Scientist: The surface in question belongs to nitrogen regulatory protein P-II, where a 70-residue minibinder covers a short helix and neighbouring strands and loops.

The target is MKLVVGIIKPFRLNAVHNALHSLGVPGVTVYEAKGHGHQKGHSDIYGSVEYVAEFIPKLRIEVVVPDDMAPFAVQAIMGGARTGQSGDGKIYVQSLDEFIKIRTGEIGRAAL

The starting binder is HELTREEKYRALIRFLEENGLLDDFIEILRKANEKQSESAIDYFIEAFEDFRKTGDLKSFVLNIKMAKRQ

Predicted starting complex, target first:
């Protein structure tokens, strides 16, 4: 099982959700996150400074898929989230040691 | 004849006002004045241009509300 995570622009949420839904991926979890990044800014008359812009929101999208579905989930998130502009985000793929459905105790693929 | 940044910004402001989001946006800019109001404006112009292409009001509004909470 793989955990596929996308950090995306919030205004791309529907596009990503629709792409994952069309793929048949169940159970998308969404978290609100702060976008912390380096921005060019001007200090006073003595030079430029770089500082963190805290007004830029991001969403963290999480999906769990079978190993063979992970590349398709990555492409779905990339296609839905990409604008071509700065700050389009990143995708993480991690292996899961265990995936368990709380209600039933089902493990692995059966827990989807 | 691509719209200028100023024309895009005026269109954004009109849209925010018509949809009751202008106060939220002013609050975002007020907080950002110490950090980078021009970058905030460019970001929300981008979000508005995306909304104009997709019609996705829900994701646009979510973007504004999340930014206000920061």
């Amino acid at each position: 099982m793989k955990l596929v995570v996308g950090i995306i622009k919030p205004f791309r949420l529907n596009a990503v959700h629709n792409a994952l839904h069309s793929l048949g991926v169940p159970g998308v979890t969404v978290y609100e996150a702060k976008g912390h990044g380096h921005q060019k800014g001007h200090s006073d008359i003595y030079g430029s400074v770089e500082y963190v812009a805290e007004f830029i929101p991001k969403l963290r999208i999480e999906v769990v898929v079978p190993d063979d579905m992970a590349p398709f989930a990555v492409q779905a998130i990339m296609g839905g989230a990409r604008t071509g502009q700065s700050g389009d985000g990143k995708i993480y793929v991690q292996s899961l040691d265990e995936f368990i459905k709380i209600r039933t105790g089902e493990i692995g693929r059966a827990a989807l | 004849h691509e719209l200028t940044r100023e024309e895009k910004y005026r269109a954004l402001i009109r849209f925010l006002e018509e949809n009751g989001l202008l106060d939220d946006f002013i609050e975002i800019l007020r907080k950002a004045n110490e950090k980078q109001s021009e970058s905030a404006i460019d970001y929300f112009i981008e979000a508005f241009e995306d909304f104009r292409k997709t019609g996705d009001l829900k994701s646009f509004v979510l973007n504004i509300k999340m930014a206000k909470r920061q």

Colleague: The binder's third and fourth helices lie across target Pro10, Phe11 and Pro57, with the charged Lys9, Arg12 and Glu32 nearby. All structures and outcomes here are computed, not measured, and may be mistaken. Replacements are always in the binder, and each variant is compared with the reference, the best design so far.

Scientist: Binder Asn19 and Ser37 make no lasting target contact. Is the N19Q, S37A variant predicted to bind less well than the start?

Colleague: No, better, and it becomes the reference. Neither new residue holds a contact either, so the interface doesn't explain the gain.

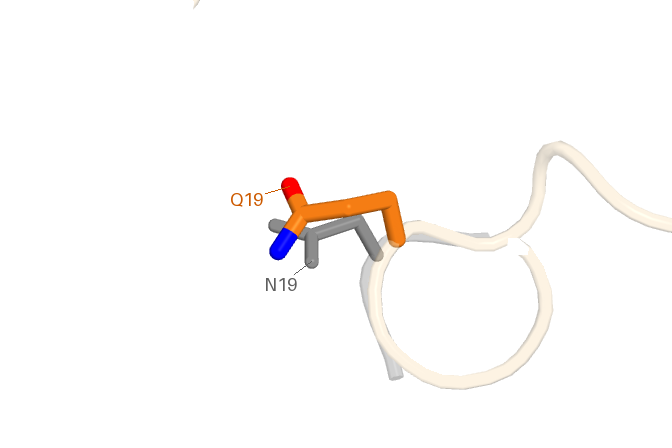
N19Q, with the old side chain gray and the new orange; target residues, elsewhere blue, are too distant to draw. Only one of the repeated predictions is pictured each time, with dashes for its possible hydrogen bonds; only those that persist from model to model count as bonds in the text.

Scientist: Binder Tyr43 rests against target Phe11, Ile56 and Pro57, and binder Ser59 also meets Phe11. Is Y43L with S59I deleterious to predicted binding?

Colleague: Yes, severely, and no reliable binding arrangement emerges. Leucine may be a poor substitute for the broad ring, or isoleucine may crowd the interface.

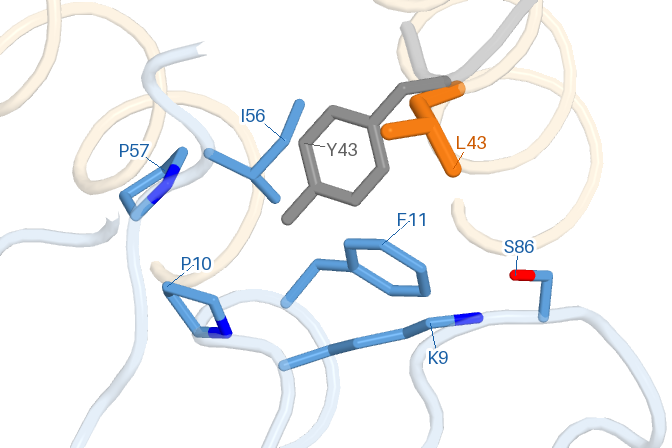
Y43L overlaid on the reference pose, near target Phe11, Ile56 and Pro57.

Scientist: Binder Asp50 touches target Phe11 and forms a salt bridge with Arg12. Binder Met66 contacts target Pro10, Glu32, Pro57 and Leu59. How would you classify predicted binding with D50Y and M66V?

Colleague: Increased, and both carry forward. Tyr50 gives up the salt bridge but lies against Phe11 and Arg12, while Val66 keeps its predecessor's partners except Pro57. An aromatic ring plausibly suits both phenylalanine and arginine's flat end, though either replacement could be responsible.

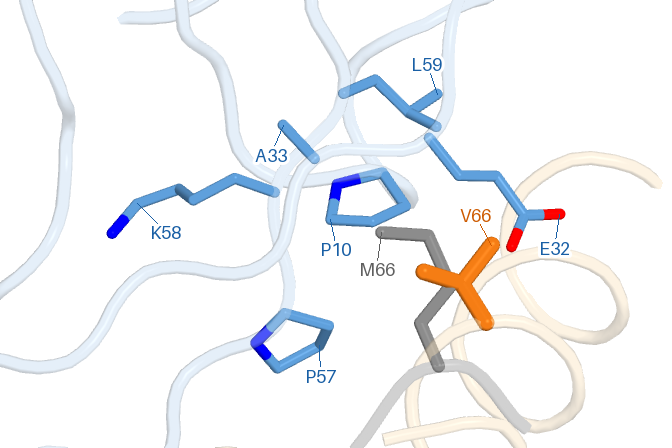
M66V among target Pro10, Glu32, Pro57 and Leu59.

Scientist: Binder Glu46 pairs with target Lys9, hydrogen-bonds to Thr83 and touches Phe11 and Gln85, though near the like-charged Asp88. What does E46I do to predicted affinity when Y50I also removes the new ring?

Colleague: Lowers it sharply, leaving the binder's placement uncertain. Isoleucine offers neither charge pairing nor an aromatic face, which probably outweighs any relief from repulsion.

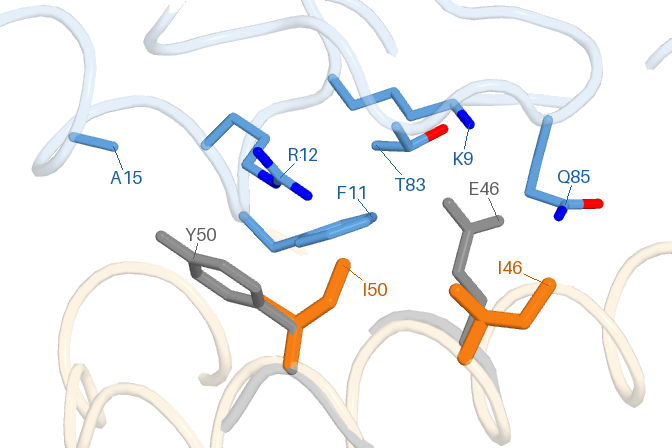
E46I and Y50I overlaid on the reference pose, near target Lys9, Phe11 and Arg12.

Scientist: At the binder's tail, Arg69 makes a salt bridge with target Glu32, and Gln70 touches target Pro57. Does R69S with Q70N gain or lose modelled affinity?

Colleague: It loses a great deal. Ser69 hydrogen-bonds to Glu32, and Asn70 meets target Lys34. A neutral hydrogen bond may not make up for the charge pair.

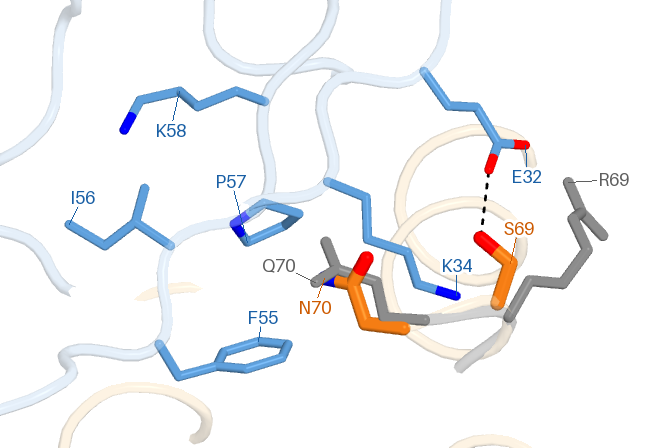
R69S and Q70N beside target Glu32, Lys34 and Pro57.

Scientist: Binder Tyr43 contacts target Lys9, Phe11, Ile56 and Pro57, while binder Tyr50 covers Phe11 and Arg12. Any predicted penalty from Y43D with Y50L?

Colleague: Yes, a heavy one, with no trustworthy complex. Removing both rings probably uncovers Phe11, and aspartate brings charge into largely nonpolar surroundings.

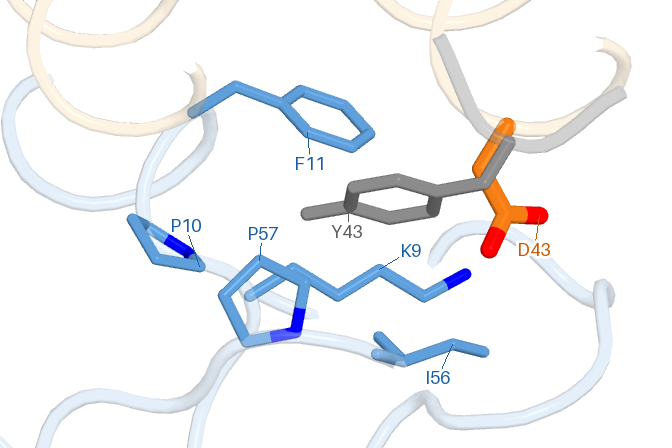
Y43D overlaid on the reference pose, near target Lys9, Phe11 and Pro57.

Scientist: Binder Asn63 sits against target Pro10 and Phe11, and binder Gln70 against Pro57. Is the N63M, Q70M variant expected to bind less well than the reference?

Colleague: Yes, far less well. Yet Met63 adds Pro57, and Met70 spreads over target Lys34, Phe55, Ile56 and Pro57, with a backbone hydrogen bond to Lys34. Binder Tyr43 and Glu46 also gain contacts, although Val66 loses target Pro10. The contacts don't readily explain so large a drop.

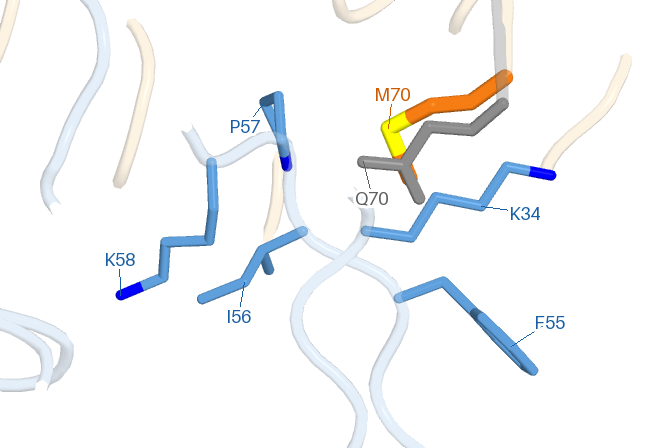
Q70M beside target Lys34, Phe55, Ile56 and Pro57.

Scientist: Binder Leu62 only grazes target Pro10, Leu13 and Leu59, next to Asn63 on Pro10 and Phe11. Is L62Y with N63V predicted to be deleterious?

Colleague: Yes, strongly, and the binder finds no convincing position. Tyrosine may be too bulky here, or branched valine may fit the helix poorly.

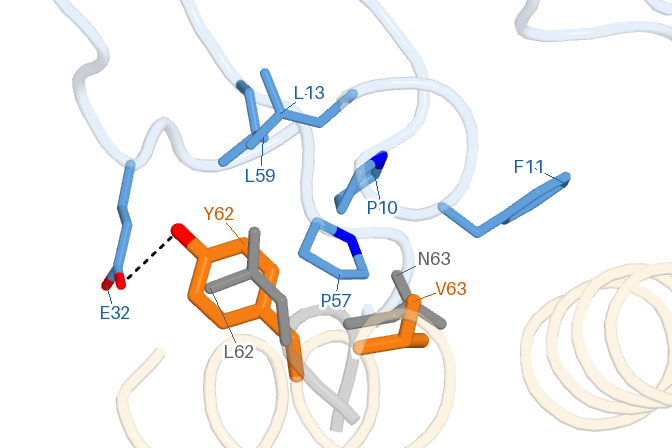
L62Y and N63V near target Pro10, Phe11, Leu13 and Leu59.

Scientist: Binder Ala67 touches target Pro57, as Tyr43 does from its place beside Phe11. Is computed binding increased, decreased or unchanged by Y43W with A67G?

Colleague: Greatly decreased, with no dependable contacts to read. Tryptophan may overfill the site, while glycine removes a packing methyl group and could loosen the fourth helix.

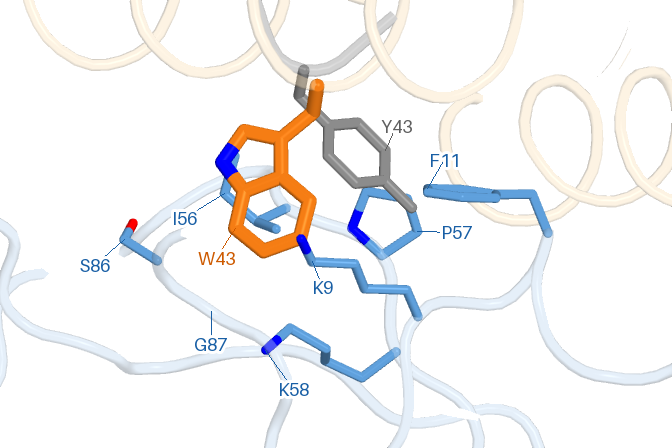
Y43W near target Lys9, Phe11, Ile56 and Pro57.

Scientist: Binder Ser59 hydrogen-bonds to the backbone of target Asn14 and, like Tyr43, touches Phe11. What do Y43F and S59G do to predicted affinity?

Colleague: They lower it steeply, and the docking is uncertain. Each removes a hydroxyl, and either loss might matter.

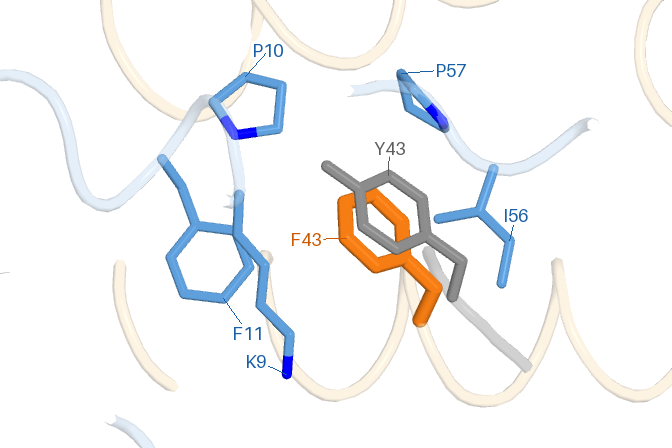
Y43F beside target Lys9, Phe11 and Pro57.

Scientist: Binder Lys35 leans on target Val52, and Tyr43 on the patch around Phe11. Does K35A with Y43F gain or lose predicted affinity?

Colleague: It loses heavily, again without a credible arrangement. Y43F is common to this variant and the previous one, suggesting that the tyrosine hydroxyl matters, though neither isolates it.

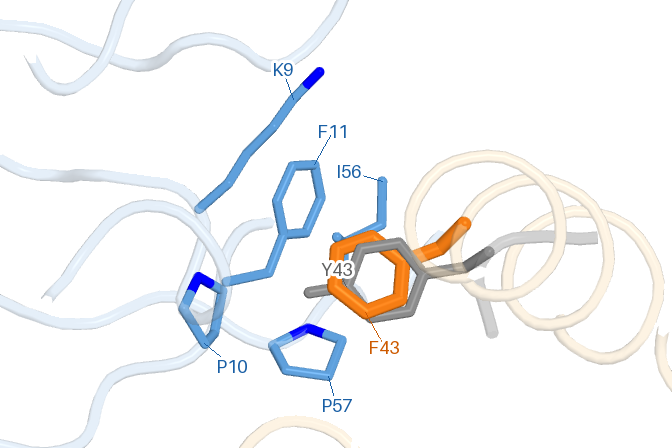
Y43F with target Pro10, Phe11, Ile56 and Pro57.

Scientist: Binder Glu38 has no stable target partner, while Val66 nestles against target Pro10, Glu32 and Leu59. Any modelled penalty from E38D with V66I?

Colleague: Yes, a penalty. Ile66 keeps the same partners, so contacts don't account for it. Aspartate's weaker preference for helices could contribute.

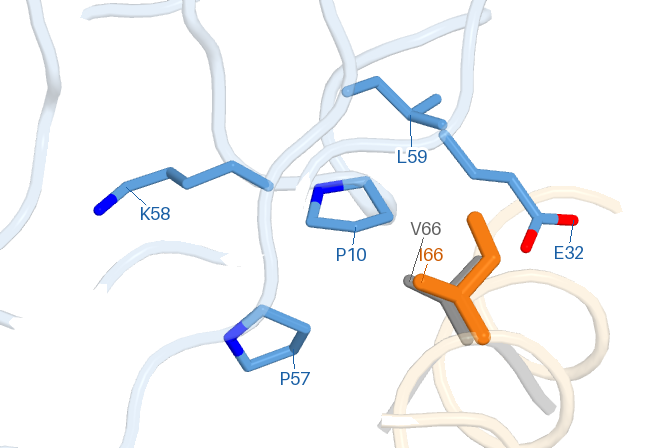
V66I among target Pro10, Glu32 and Leu59.

Scientist: Binder Lys58 has no persistent contact, and Ser59 touches target Phe11 and bonds to Asn14's backbone. Is the K58E, S59G variant predicted to bind less well?

Colleague: No, better, and it becomes the reference. Binder Glu58 and Asp56 both gain hydrogen bonds to target Asn14, while Gly59 merely brushes the surface. The new bonds may more than repay the lost serine contacts. Glycine's acceptability here also casts further suspicion on Y43F in their earlier pairing.

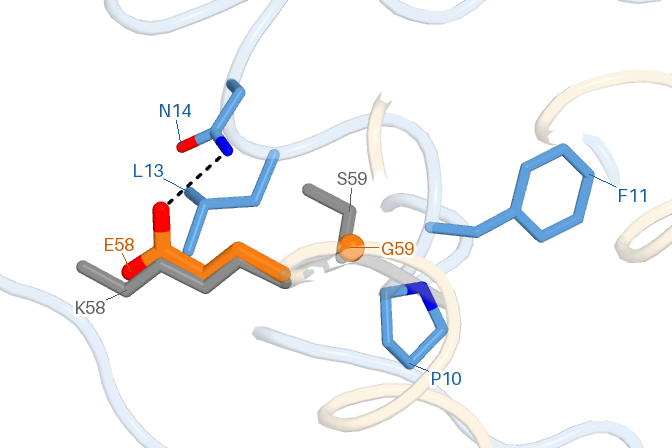
K58E and S59G near target Pro10, Phe11 and Asn14.

Scientist: Binder Ile13 makes no sustained contact, and binder Ser39 just reaches the target's Gln39. Is I13V with S39Q deleterious in the predictions?

Colleague: No, it is about neutral, so the reference stays. Val13 remains off the interface. The new glutamine touches target Glu54 and hydrogen-bonds to Phe55's backbone, without evident benefit.

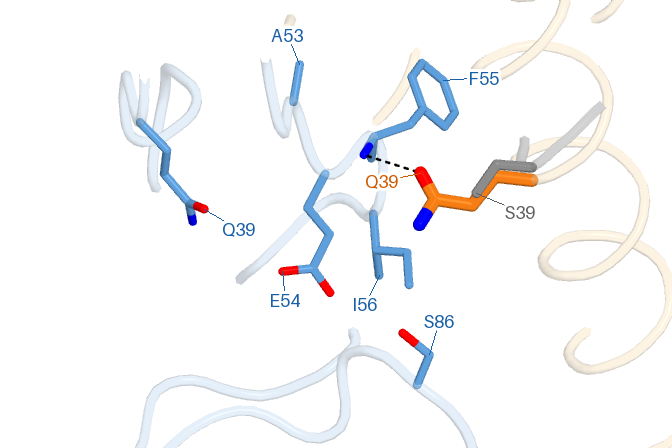
S39Q near target Gln39, Glu54 and Phe55.

Scientist: Binder Glu17 also lacks a regular target partner. How would you classify predicted binding when E17K accompanies S39Q at that lightly touching serine?

Colleague: Essentially unchanged, and neither is kept. Lys17 gains no partner, and the glutamine again bonds to target Phe55's backbone. That bond may only offset the cost of shedding water and fixing a flexible side chain.

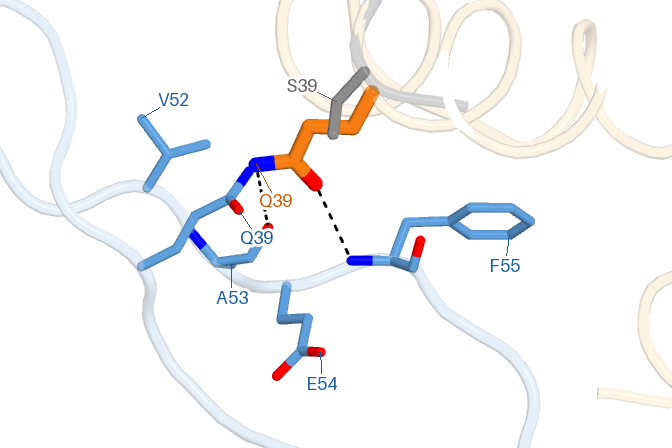
S39Q beside target Val52, Glu54 and Phe55.

Scientist: Binder Tyr50 covers target Phe11 and Arg12, and binder Arg69 pairs with target Glu32. What do Y50D and R69M do to expected affinity?

Colleague: They lower it greatly. Asp50 touches Phe11 and restores the Arg12 salt bridge, but Met69 only rests against Glu32, which binder Val66 no longer reaches. Losing the ring, the Glu32 charge pair or both could explain it.

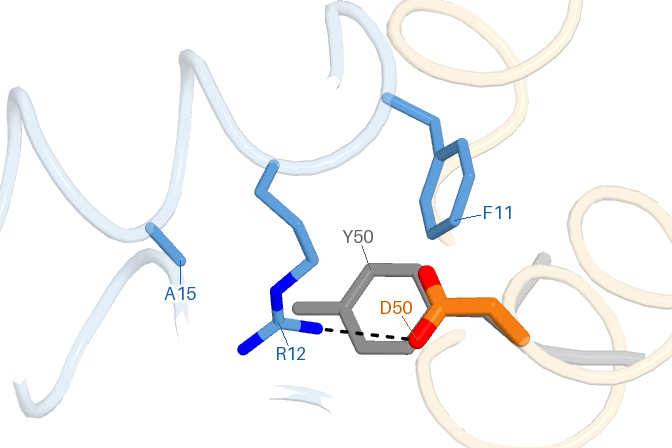
Y50D beside target Phe11, Arg12 and Ala15.

Scientist: Binder Ala47 and Ala67 tuck against target Phe11 and Pro57, respectively. Does A47Q with A67I gain or lose computed affinity?

Colleague: It loses a lot, and no clear binding mode remains. Larger side chains probably hold the helices away from the target.

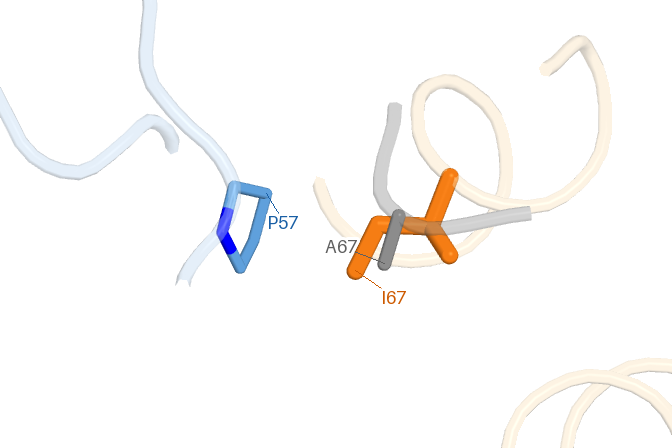
A67I overlaid on the reference pose, beside target Pro57.

Scientist: Binder Leu62 now rests on target Leu13, with Ala47 still against Phe11. Any predicted penalty from A47P with L62R?

Colleague: Yes, a large one, and the complex is too uncertain to interpret. Proline likely disrupts the third helix, and arginine puts charge against a nonpolar patch.

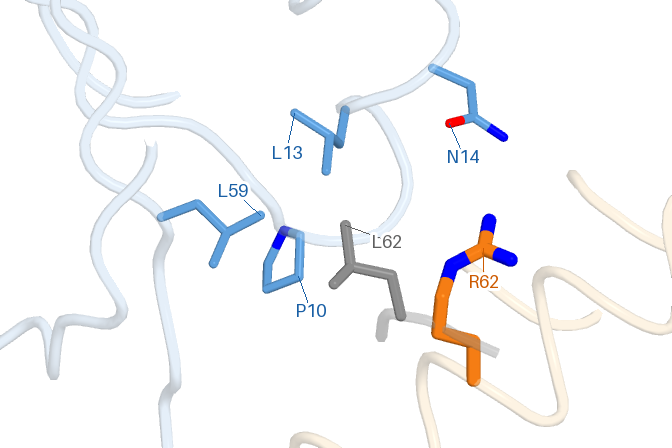
L62R near target Pro10, Leu13, Asn14 and Leu59.

Scientist: Which design comes out best overall?

Colleague: The one carrying N19Q, S37A, D50Y, K58E, S59G and M66V. It is predicted to bind far better than the start, with a confidently modelled interface.

Its sequence is HELTREEKYRALIRFLEEQGLLDDFIEILRKANEKQAESAIDYFIEAFEYFRKTGDLEGFVLNIKVAKRQ

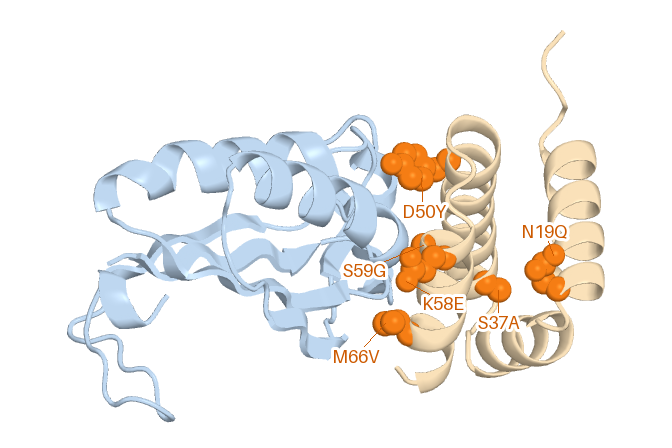
The final complex, with the target pale blue, the binder pale orange and side chains that differ from the start as orange spheres.

Scientist: So what does this target want from a binder?

Colleague: The predictions favor surrounding target Phe11 with tyrosines at binder positions 43 and 50, a small Ala47 and Asn63. Binder Leu62, Val66 and Ala67 continue the nonpolar packing over target Leu13, Pro10, Leu59 and Pro57. Around that core, they favor polar partners: binder Glu46 for target Lys9, binder Arg69 for target Glu32, and binder Asp56 and Glu58 for target Asn14, with glycine at binder position 59.

Because replacements come in pairs, each single preference is an inference. Still, the predictions argue against replacing Tyr43 even with another aromatic residue, enlarging the interface alanines, putting proline in a contact helix, or giving up the salt bridges to Lys9 and Glu32. Extra contacts at the edge do not by themselves promise better predicted binding.